# Designing a minibinder against a nucleotide pyrophosphohydrolase

How can a small helical protein grip a surface that mixes aromatic rings, charged groups and polar loop atoms? This site on a nucleotide pyrophosphohydrolase from Betaproteobacteria asks a binder to cover the nonpolar parts while replacing the hydrogen bonds that displaced water once supplied.

Target sequence: MATDELRKSWKRTEAFLLDARAHLSEAAEAISADEIAEFDGYLKHNELELALDALEAAFEKSELESWRVLELMALAAASMRLTDRQDRYDERLTKARGWKYQTVLKDA

Starting binder, 94 residues: PSIKEILEAIGSKELLTRYAEKGAEIVEEKARELHGGEVPPEIKMRLDDMLMHAKQGNKKAVLSNINVMIEDKEPPFAGIDFEELFKQAYRAVQ

Modelled complex:
């Protein structure tokens, strides 16, 4: 049985994932259709970490690089308390920007 | 109209690109005014990401990038009214 706070946390994570998902262009969607289908299935079953895995694979396969997407995936990871994963996304952002960056999950 | 309503009203990839280019131009001019004649790399990063998505026709991604600029209250973003500047951009490309 999920508490209201846990449900809010899942909804927050889902919102970050859906926002990141929206950054796939039509061409990228065609390239990564299998990964998107996995993402949709994982979201439907509330498998949020697996959904993040599938989403990351979709962006890698389509070779679409976006700094906002990295931020959103880092925020989704932070929302799920996946600290090592958040750090890896933040490290990629730091390299791309040329200065230290750390995503911060803001309180609701 | 809101930025979301503006983007919903834009009906072509070509107009979306012109809108985003004009918005970037206006933002860069304002940033130079506030930051000693230079566009801070943090702002340039956001504009470049937005432009890449605009050229691909992705209105939702453009909206997401504009909103993160609007919501950022830290230097060097603080002090720039991004919402007003992107509304100015729409008026300029009509």
């Amino acid at each position: 049985m999920a508490t209201d706070e846990l449900r809010k946390s899942w909804k927050r994570t889902e919102a970050f994932l859906l926002d990141a998902r929206a950054h796939l262009s039509e061409a990228a969607e065609a390239i990564s259709a299998d990964e998107i289908a996995e993402f949709d299935g994982y979201l439907k079953h509330n498998e949020l970490e697996l959904a993040l895995d599938a989403l990351e694979a979709a962006f890698e396969k389509s070779e679409l690089e976006s700094w906002r997407v990295l931020e959103l995936m880092a925020l989704a990871a932070a929302s799920m308390r996946l600290t090592d994963r958040q750090d890896r996304y933040d490290e990629r952002l730091t390299k791309a920007r040329g200065w230290k960056y750390q995503t911060v999950l803001k309180d609701a | 109209p809101s930025i979301k309503e503006i983007l919903e009203a834009i009906g072509s990839k070509e107009l979306l690109t012109r809108y985003a280019e004009k918005g970037a131009e206006i933002v860069e001019e304002k940033a130079r005014e506030l930051h000693g004649g230079e566009v801070p790399p943090e702002i340039k990063m956001r504009l470049d990401d937005m432009l890449m998505h605009a050229k691909q026709g992705n209105k939702k991604a453009v909206l997401s990038n504009i909103n993160v600029m609007i919501e950022d209250k830290e230097p060097p973003f603080a002090g720039i009214d991004f919402e007003e500047l992107f509304k100015q951009a729409y008026r300029a490309v009509q």

The binder meets the target mainly through its third and fourth helices, and it serves as the initial working design. All structures here are computer models, and the binding effects are predicted from them rather than measured.

## Trial 1

Problem: Binder Asp48, in helix 3, grazes target Trp67, while Ala61, in helix 4, rests against target His23. What follows from D48G with A61V?

Solution: The pair is predicted to be severely damaging. No reliable bound arrangement emerges. Glycine may loosen the helix and valine may crowd His23, but their effects cannot be separated.

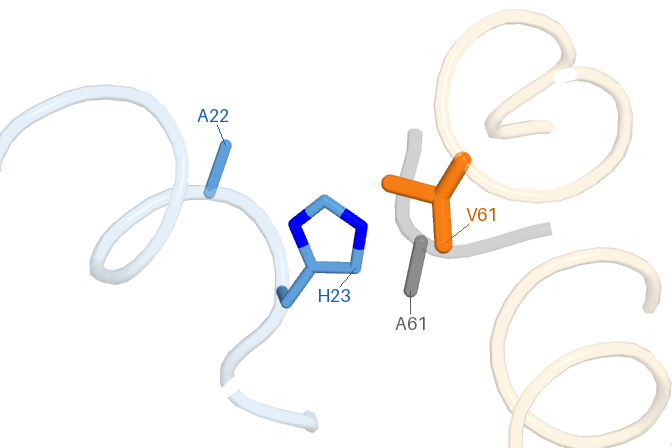
A61V near target Ala22 and His23, with the old side chain gray, the new one orange and target residues blue. Here and below, any dashes link polar atoms that lie close in one sampled model; the text follows the consensus of the predictions, so the two can differ.

## Trial 2

Problem: Binder Ala61 offers only a methyl group to target His23. How does A61E fare alone?

Solution: It underperforms badly in silico, and the model cannot place the binder with confidence. A long, charged side chain probably fits poorly where a methyl sits against a ring.

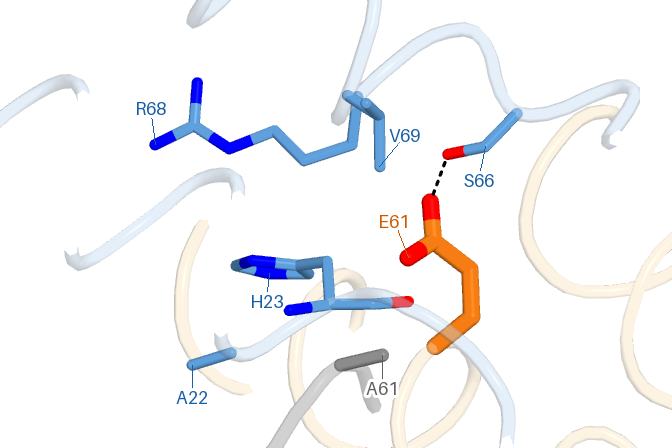
A61E with target Ala22, His23, Ser66, Arg68 and Val69.

## Trial 3

Problem: In helix 3, binder Asp49 touches target Ser66 and Trp67, hydrogen bonding to Ser66 and the backbone of Trp67 and Arg68. What does D49E do?

Solution: The edit is predicted to be advantageous and enters the working design. Glu49 keeps those hydrogen bonds and packs against Ser66 and Arg68. Binder Asn65 gains a hydrogen bond to target His23, while binder His53 loses its bond to Ser66 and Asn58 its bond to the His23 backbone. The extra methylene may let the carboxylate reach the start of the target helix more comfortably.

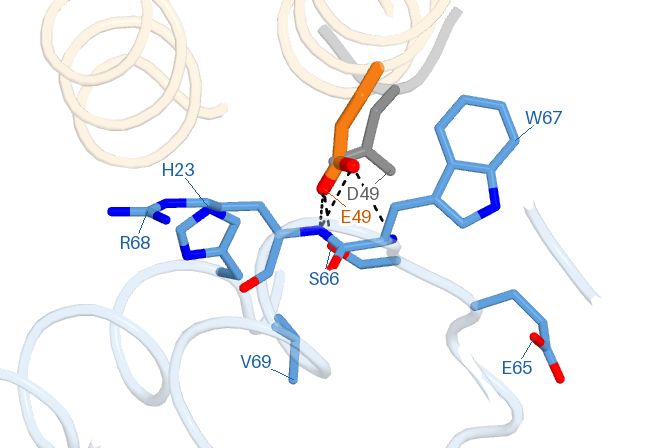
D49E with target Ser66, Trp67 and Arg68.

## Trial 4

Problem: Binder Asn65, in helix 4, hydrogen bonds to target His23 and lies against target Arg68. What is the effect of N65H?

Solution: The variant falls far behind the working design in silico, with no dependable pose. The bulkier ring may be hard to accommodate among its present neighbors.

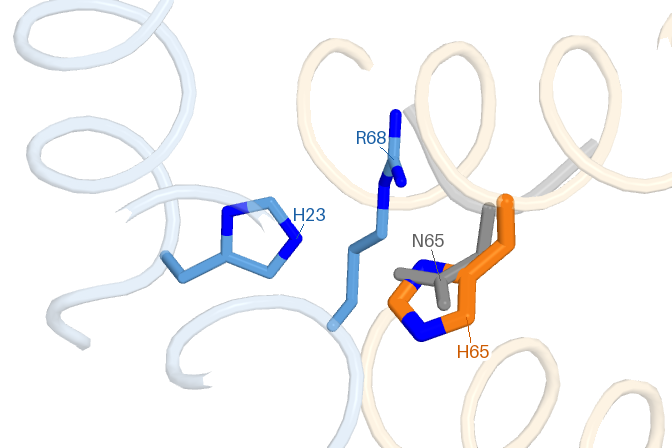
N65H with target His23 and Arg68.

## Trial 5

Problem: Binder His53, in helix 3, leans on target His23. How does H53F compare?

Solution: Phenylalanine outperforms histidine in silico and is kept. It contacts both His23 and Ser66 of the target. Binder Ser64 gains a hydrogen bond to target Arg68, although Glu49 stops packing there and Asn65 loses its bond to His23. A nonpolar ring plausibly covers this patch without burying unpaired polar atoms.

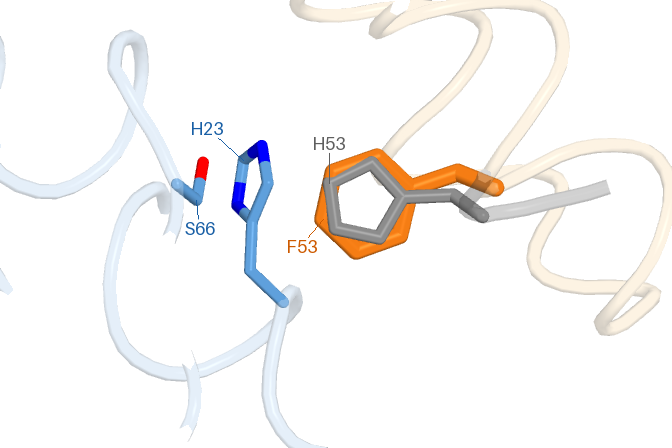
H53F with target His23 and Ser66.

## Trial 6

Problem: Binder Ala61 still touches target His23, now alongside Phe53. What does A61E do in this setting?

Solution: Again it is predicted to be highly damaging, and no convincing complex forms. The repeat suggests that the difficulty lies with glutamate at this spot, whichever ring occupies position 53.

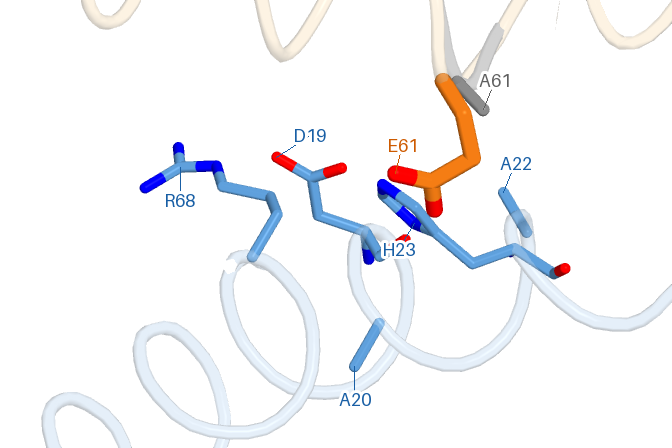
A61E laid onto the earlier design's pose, near target Asp19, Ala22, His23 and Arg68.

## Trial 7

Problem: Binder Val68, in helix 4, packs against target Arg68. What comes of V68A?

Solution: This edit is predicted to be advantageous, and the working design adopts it. Ala68 touches the same arginine, so the contacts do not explain the gain. Alanine's stronger preference for helices, or its smaller size, may contribute.

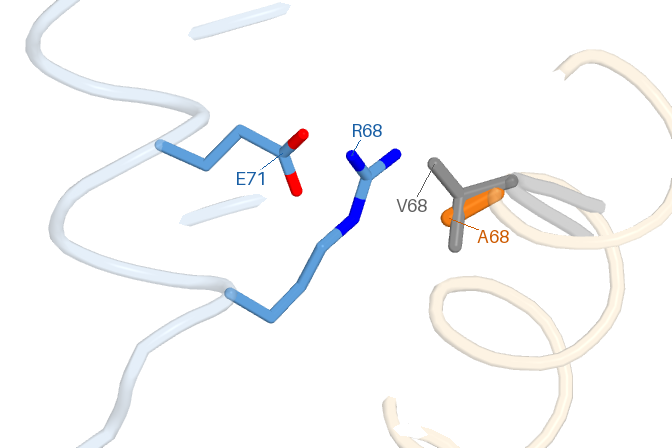
V68A with target Arg68 and Glu71.

## Trial 8

Problem: Binder Glu49 hydrogen bonds to target Ser66 and the Trp67 and Arg68 backbone, and binder Ala61 meets target His23. What happens with E49D and A61P together?

Solution: The combination underperforms by a wide margin in silico. Pro61 still touches His23 and binder Phe53 reaches target Leu64, but Asp49 lacks the bond to the Arg68 backbone, and binder Ala68 loses contact with that arginine. Shortening the acid and putting proline in a helix could both contribute.

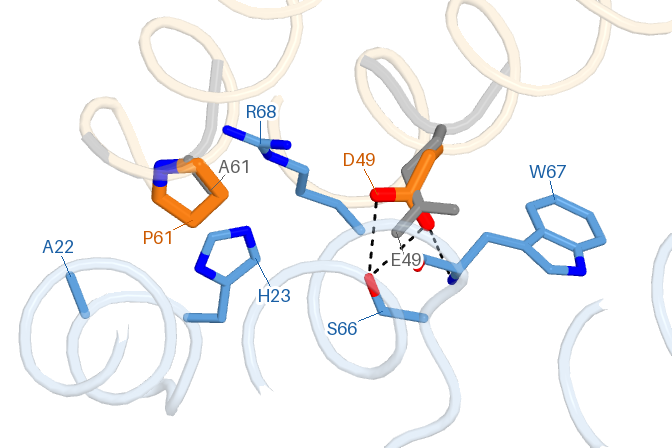
E49D and A61P with target Ala22, His23, Ser66, Trp67 and Arg68.

## Trial 9

Problem: Binder Ala68 sits against target Arg68. How does A68L perform?

Solution: Leucine is predicted to be very damaging, leaving the binding arrangement uncertain. It suits helices well, so bulk is the likelier problem: alanine leads, valine trails it, and the larger leucine appears not to fit.

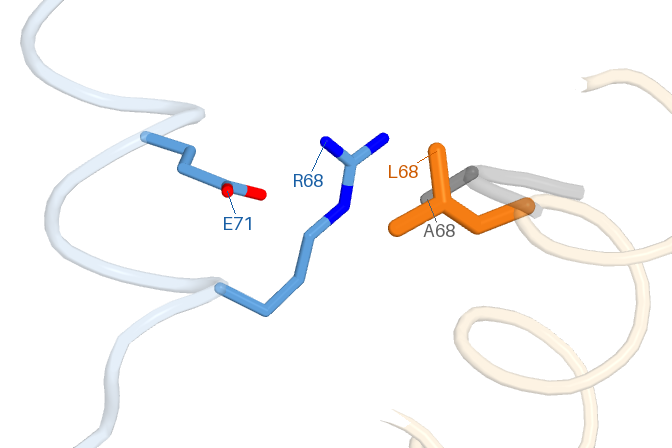
A68L with target Arg68 and Glu71.

## Trial 10

Problem: In helix 3, binder Arg46 forms a salt bridge with target Glu71 but lies near the positive target residues Arg68 and Arg97. Binder Asn65 packs against Arg68. What do R46S and N65H do together?

Solution: The pair outperforms the working design in silico, and both edits carry forward. Ser46 only brushes target Trp67, while His65 packs against Trp67 and Arg68. Binder Glu49 gains a hydrogen bond to Trp67, and Pro41 loses contact with target Trp99.

Relief of charge repulsion may outweigh the lost salt bridge. N65H fared poorly in trial 4, but positions 46, 53 and 68 all differ now, so neither edit can take sole credit.

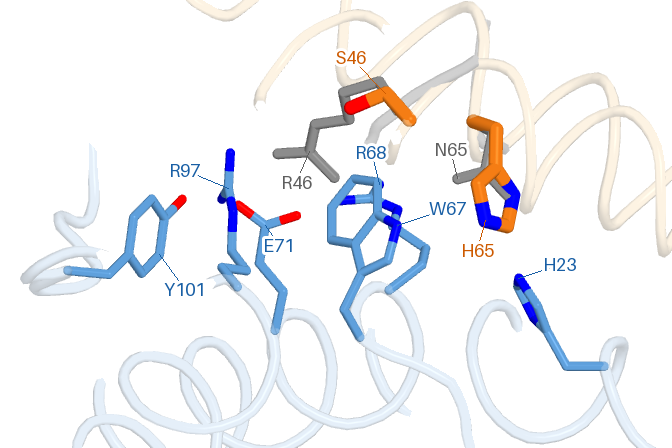
R46S and N65H with target His23, Trp67, Arg68, Glu71 and Arg97.

## Trial 11

Problem: Binder Phe53 covers target His23 and Ser66. What is the result of F53M?

Solution: Methionine underperforms sharply in silico. It retains contact with His23 but not Ser66, and binder Glu49 loses its hydrogen bond to the target Arg68 backbone. Nonpolar character alone seems insufficient here, and a flat, rigid ring probably matters too.

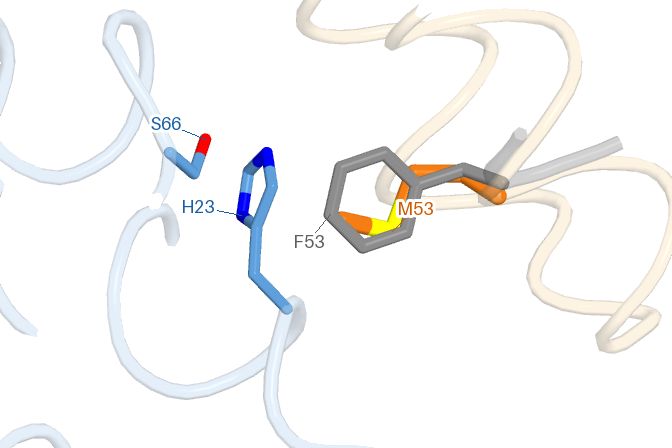
F53M with target His23 and Ser66.

## Trial 12

Problem: In helix 4, binder Ser64 hydrogen bonds to target Asp19 and Arg68, while binder His65 lies against target Trp67 and Arg68. How do S64Y and H65N fare?

Solution: Together they are predicted to be advantageous, and both join the working design. Tyr64 spreads across target Asp19, His23, Arg68 and Leu72, and the restored Asn65 hydrogen bonds to His23 and Arg68. Binder Ser46 now bonds to Arg68, the Met45 backbone bonds to Trp67, and Pro41 regains target Trp99, while binder Ala68 draws away from Arg68. Broad aromatic coverage beside a compact polar partner may explain the gain, though neither edit is isolated.

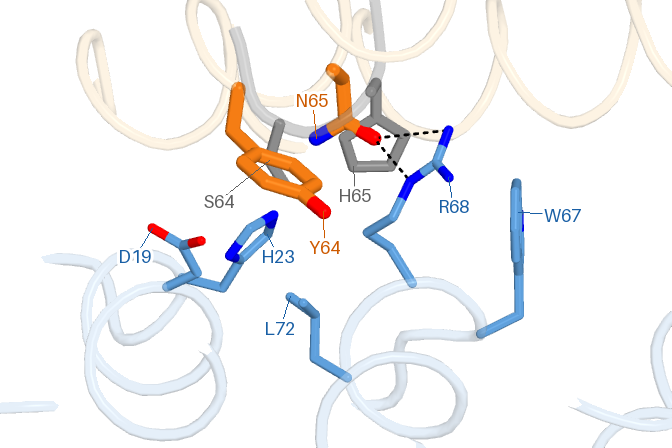
S64Y and H65N with target Asp19, His23, Trp67, Arg68 and Leu72.

## Trial 13

Problem: Binder Met45, in helix 3, packs among target Trp67, Arg97 and Trp99, and its backbone hydrogen bonds to Trp67. What does M45K change?

Solution: The edit is predicted to be strongly damaging. Lys45 packs against the same residues and bonds to the target Ala96 backbone, and binder Asn58 gains a bond to the His23 backbone. However, Met45's backbone bond is gone, as are one Glu49 bond to Trp67 and binder Gln56's contacts with target Ser25. A positive charge is probably costly in this largely nonpolar niche beside Arg97.

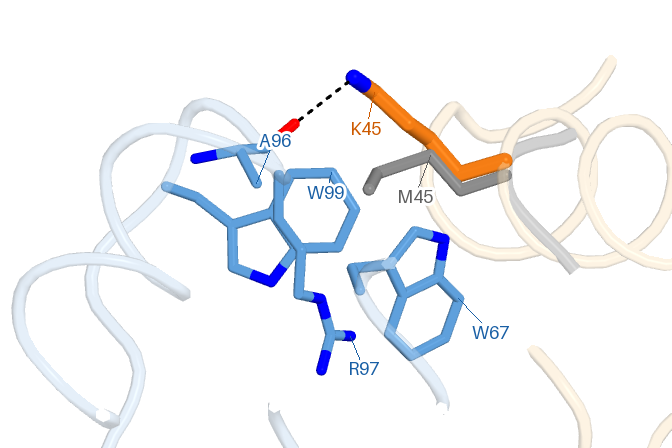
M45K with target Trp67, Ala96, Arg97 and Trp99.

## Trial 14

Problem: Binder Met45 nestles among target Trp67, Arg97 and Trp99. Asn58, in the binder loop between helices 3 and 4, hydrogen bonds to target Ser25 and the Ala22 backbone. What follows from M45Y with N58V?

Solution: This variant greatly underperforms in silico and yields no trustworthy pose. Tyrosine may be too bulky for the niche, and valine's side chain cannot form asparagine's hydrogen bonds. Either could be responsible.

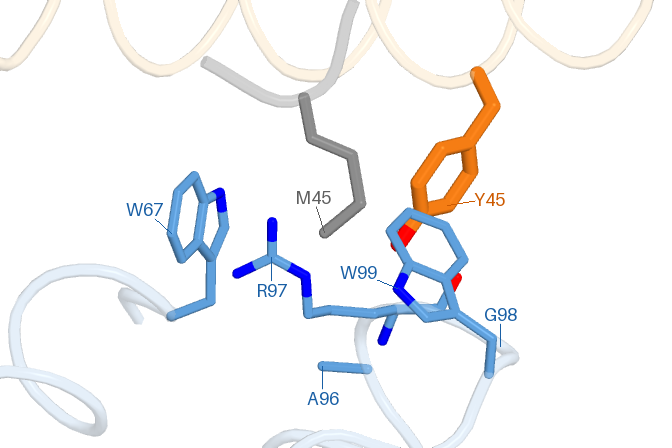
M45Y laid onto the earlier design's pose, near target Trp67, Arg97 and Trp99.

## Trial 15

Problem: Binder Ala61 adjoins target His23, which the binder's Phe53 and Tyr64 also touch. What is the effect of A61F?

Solution: A large loss is predicted, making the edit damaging, and the binder's placement becomes uncertain. Since a nonpolar ring fares poorly just as charged glutamate does, lack of room is the simplest inference.

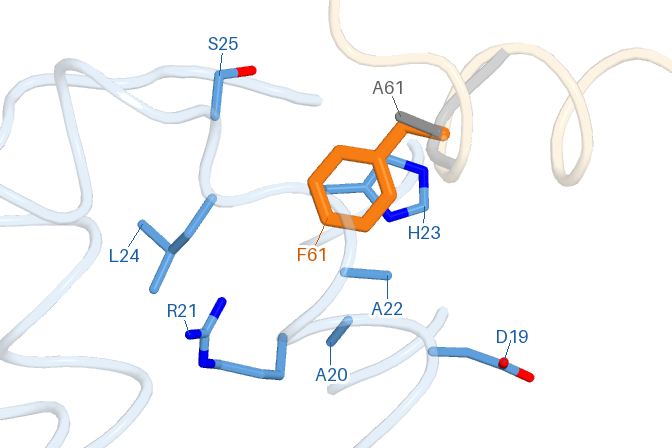
A61F laid onto the earlier design's pose, near target Asp19, Ala22, His23 and Ser25.

## Trial 16

Problem: Binder Glu49 hydrogen bonds to target Ser66 and Trp67 and to the Trp67 and Arg68 backbone. Binder Ala68 makes only glancing contact with Arg68. How do E49K and A68S perform?

Solution: In silico, the pair underperforms heavily, with no settled binding mode. Lysine cannot accept hydrogen bonds as the carboxylate does, and it brings positive charge near Arg68. That makes it the likelier cause, although serine is not tested separately.

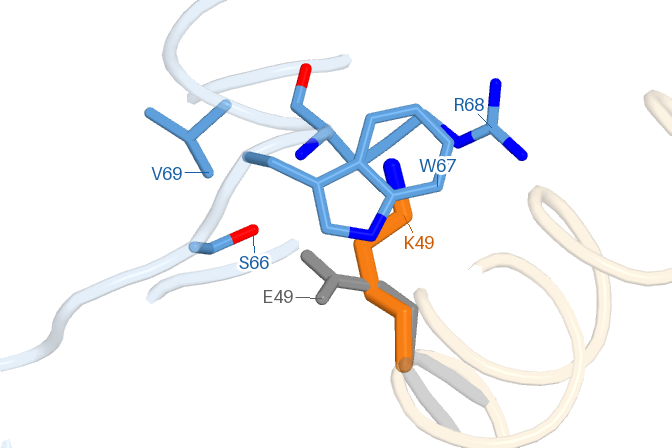
E49K laid onto the earlier design's pose, near target Ser66, Trp67, Arg68 and Val69.

## Trial 17

Problem: Binder Glu42, in helix 3, rests on target Trp99. What does E42D do?

Solution: The edit is predicted to be tolerated, with essentially no change, and the working design keeps Glu42. Asp42 still touches Trp99 and adds a salt bridge to target Arg97, while binder Ser46 loses its hydrogen bond to Arg68. The gain and loss may roughly cancel.

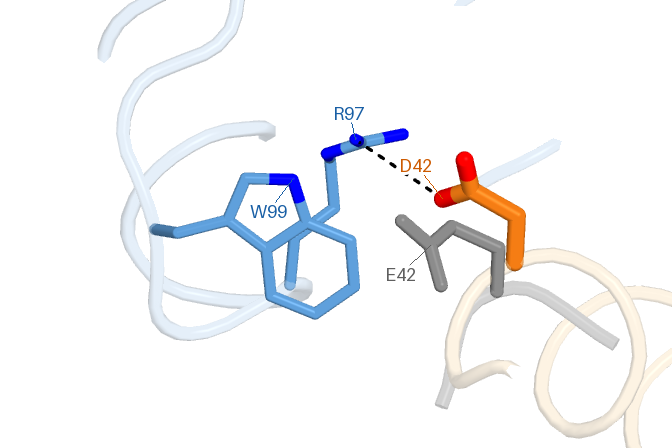
E42D with target Arg97 and Trp99.

## What this target wants from a binder

The best design comes from trial 12 and carries R46S, D49E, H53F, S64Y and V68A, with Asn65 restored. It far outperforms the starting binder in silico, and its interface is modelled with confidence.

Final sequence: PSIKEILEAIGSKELLTRYAEKGAEIVEEKARELHGGEVPPEIKMSLDEMLMFAKQGNKKAVLYNINAMIEDKEPPFAGIDFEELFKQAYRAVQ

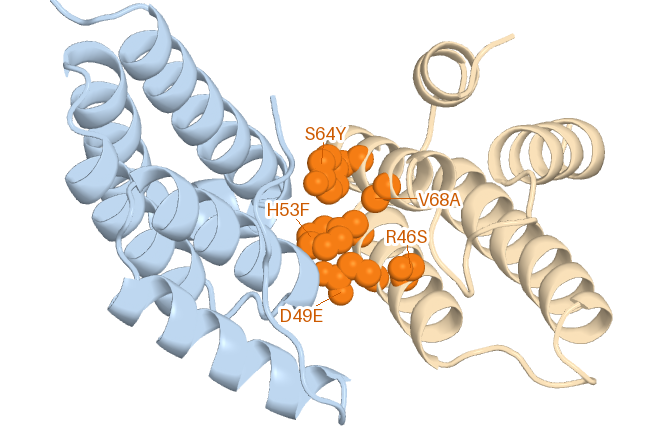
The final complex, with the target pale blue, the binder pale orange and side chains that differ from the start as orange spheres.

On binder helix 3, the predictions favor glutamate at 49 to hydrogen bond with target Ser66, Trp67 and Arg68, and phenylalanine at 53 to cover His23 and Ser66. They favor uncharged, flexible methionine at 45 between the target's tryptophans, while position 42 accepts either acid. Small, neutral serine at 46 belongs to a favorable pair of edits.

In the binder's loop region, Gln56 and Asn58 supply hydrogen bonds to the target stretch from Ala22 to Ser25, though neither is tested alone. On helix 4, the predictions favor alanine at 61 and 68, and tyrosine at 64 paired with asparagine at 65 to engage target His23 and Arg68.

They disfavor extra bulk at binder positions 61 and 68, methionine in place of the ring at 53, and lysine at 45. Positive charge at 46 or 49, near the target's arginines, also looks best avoided, although that inference rests on paired edits.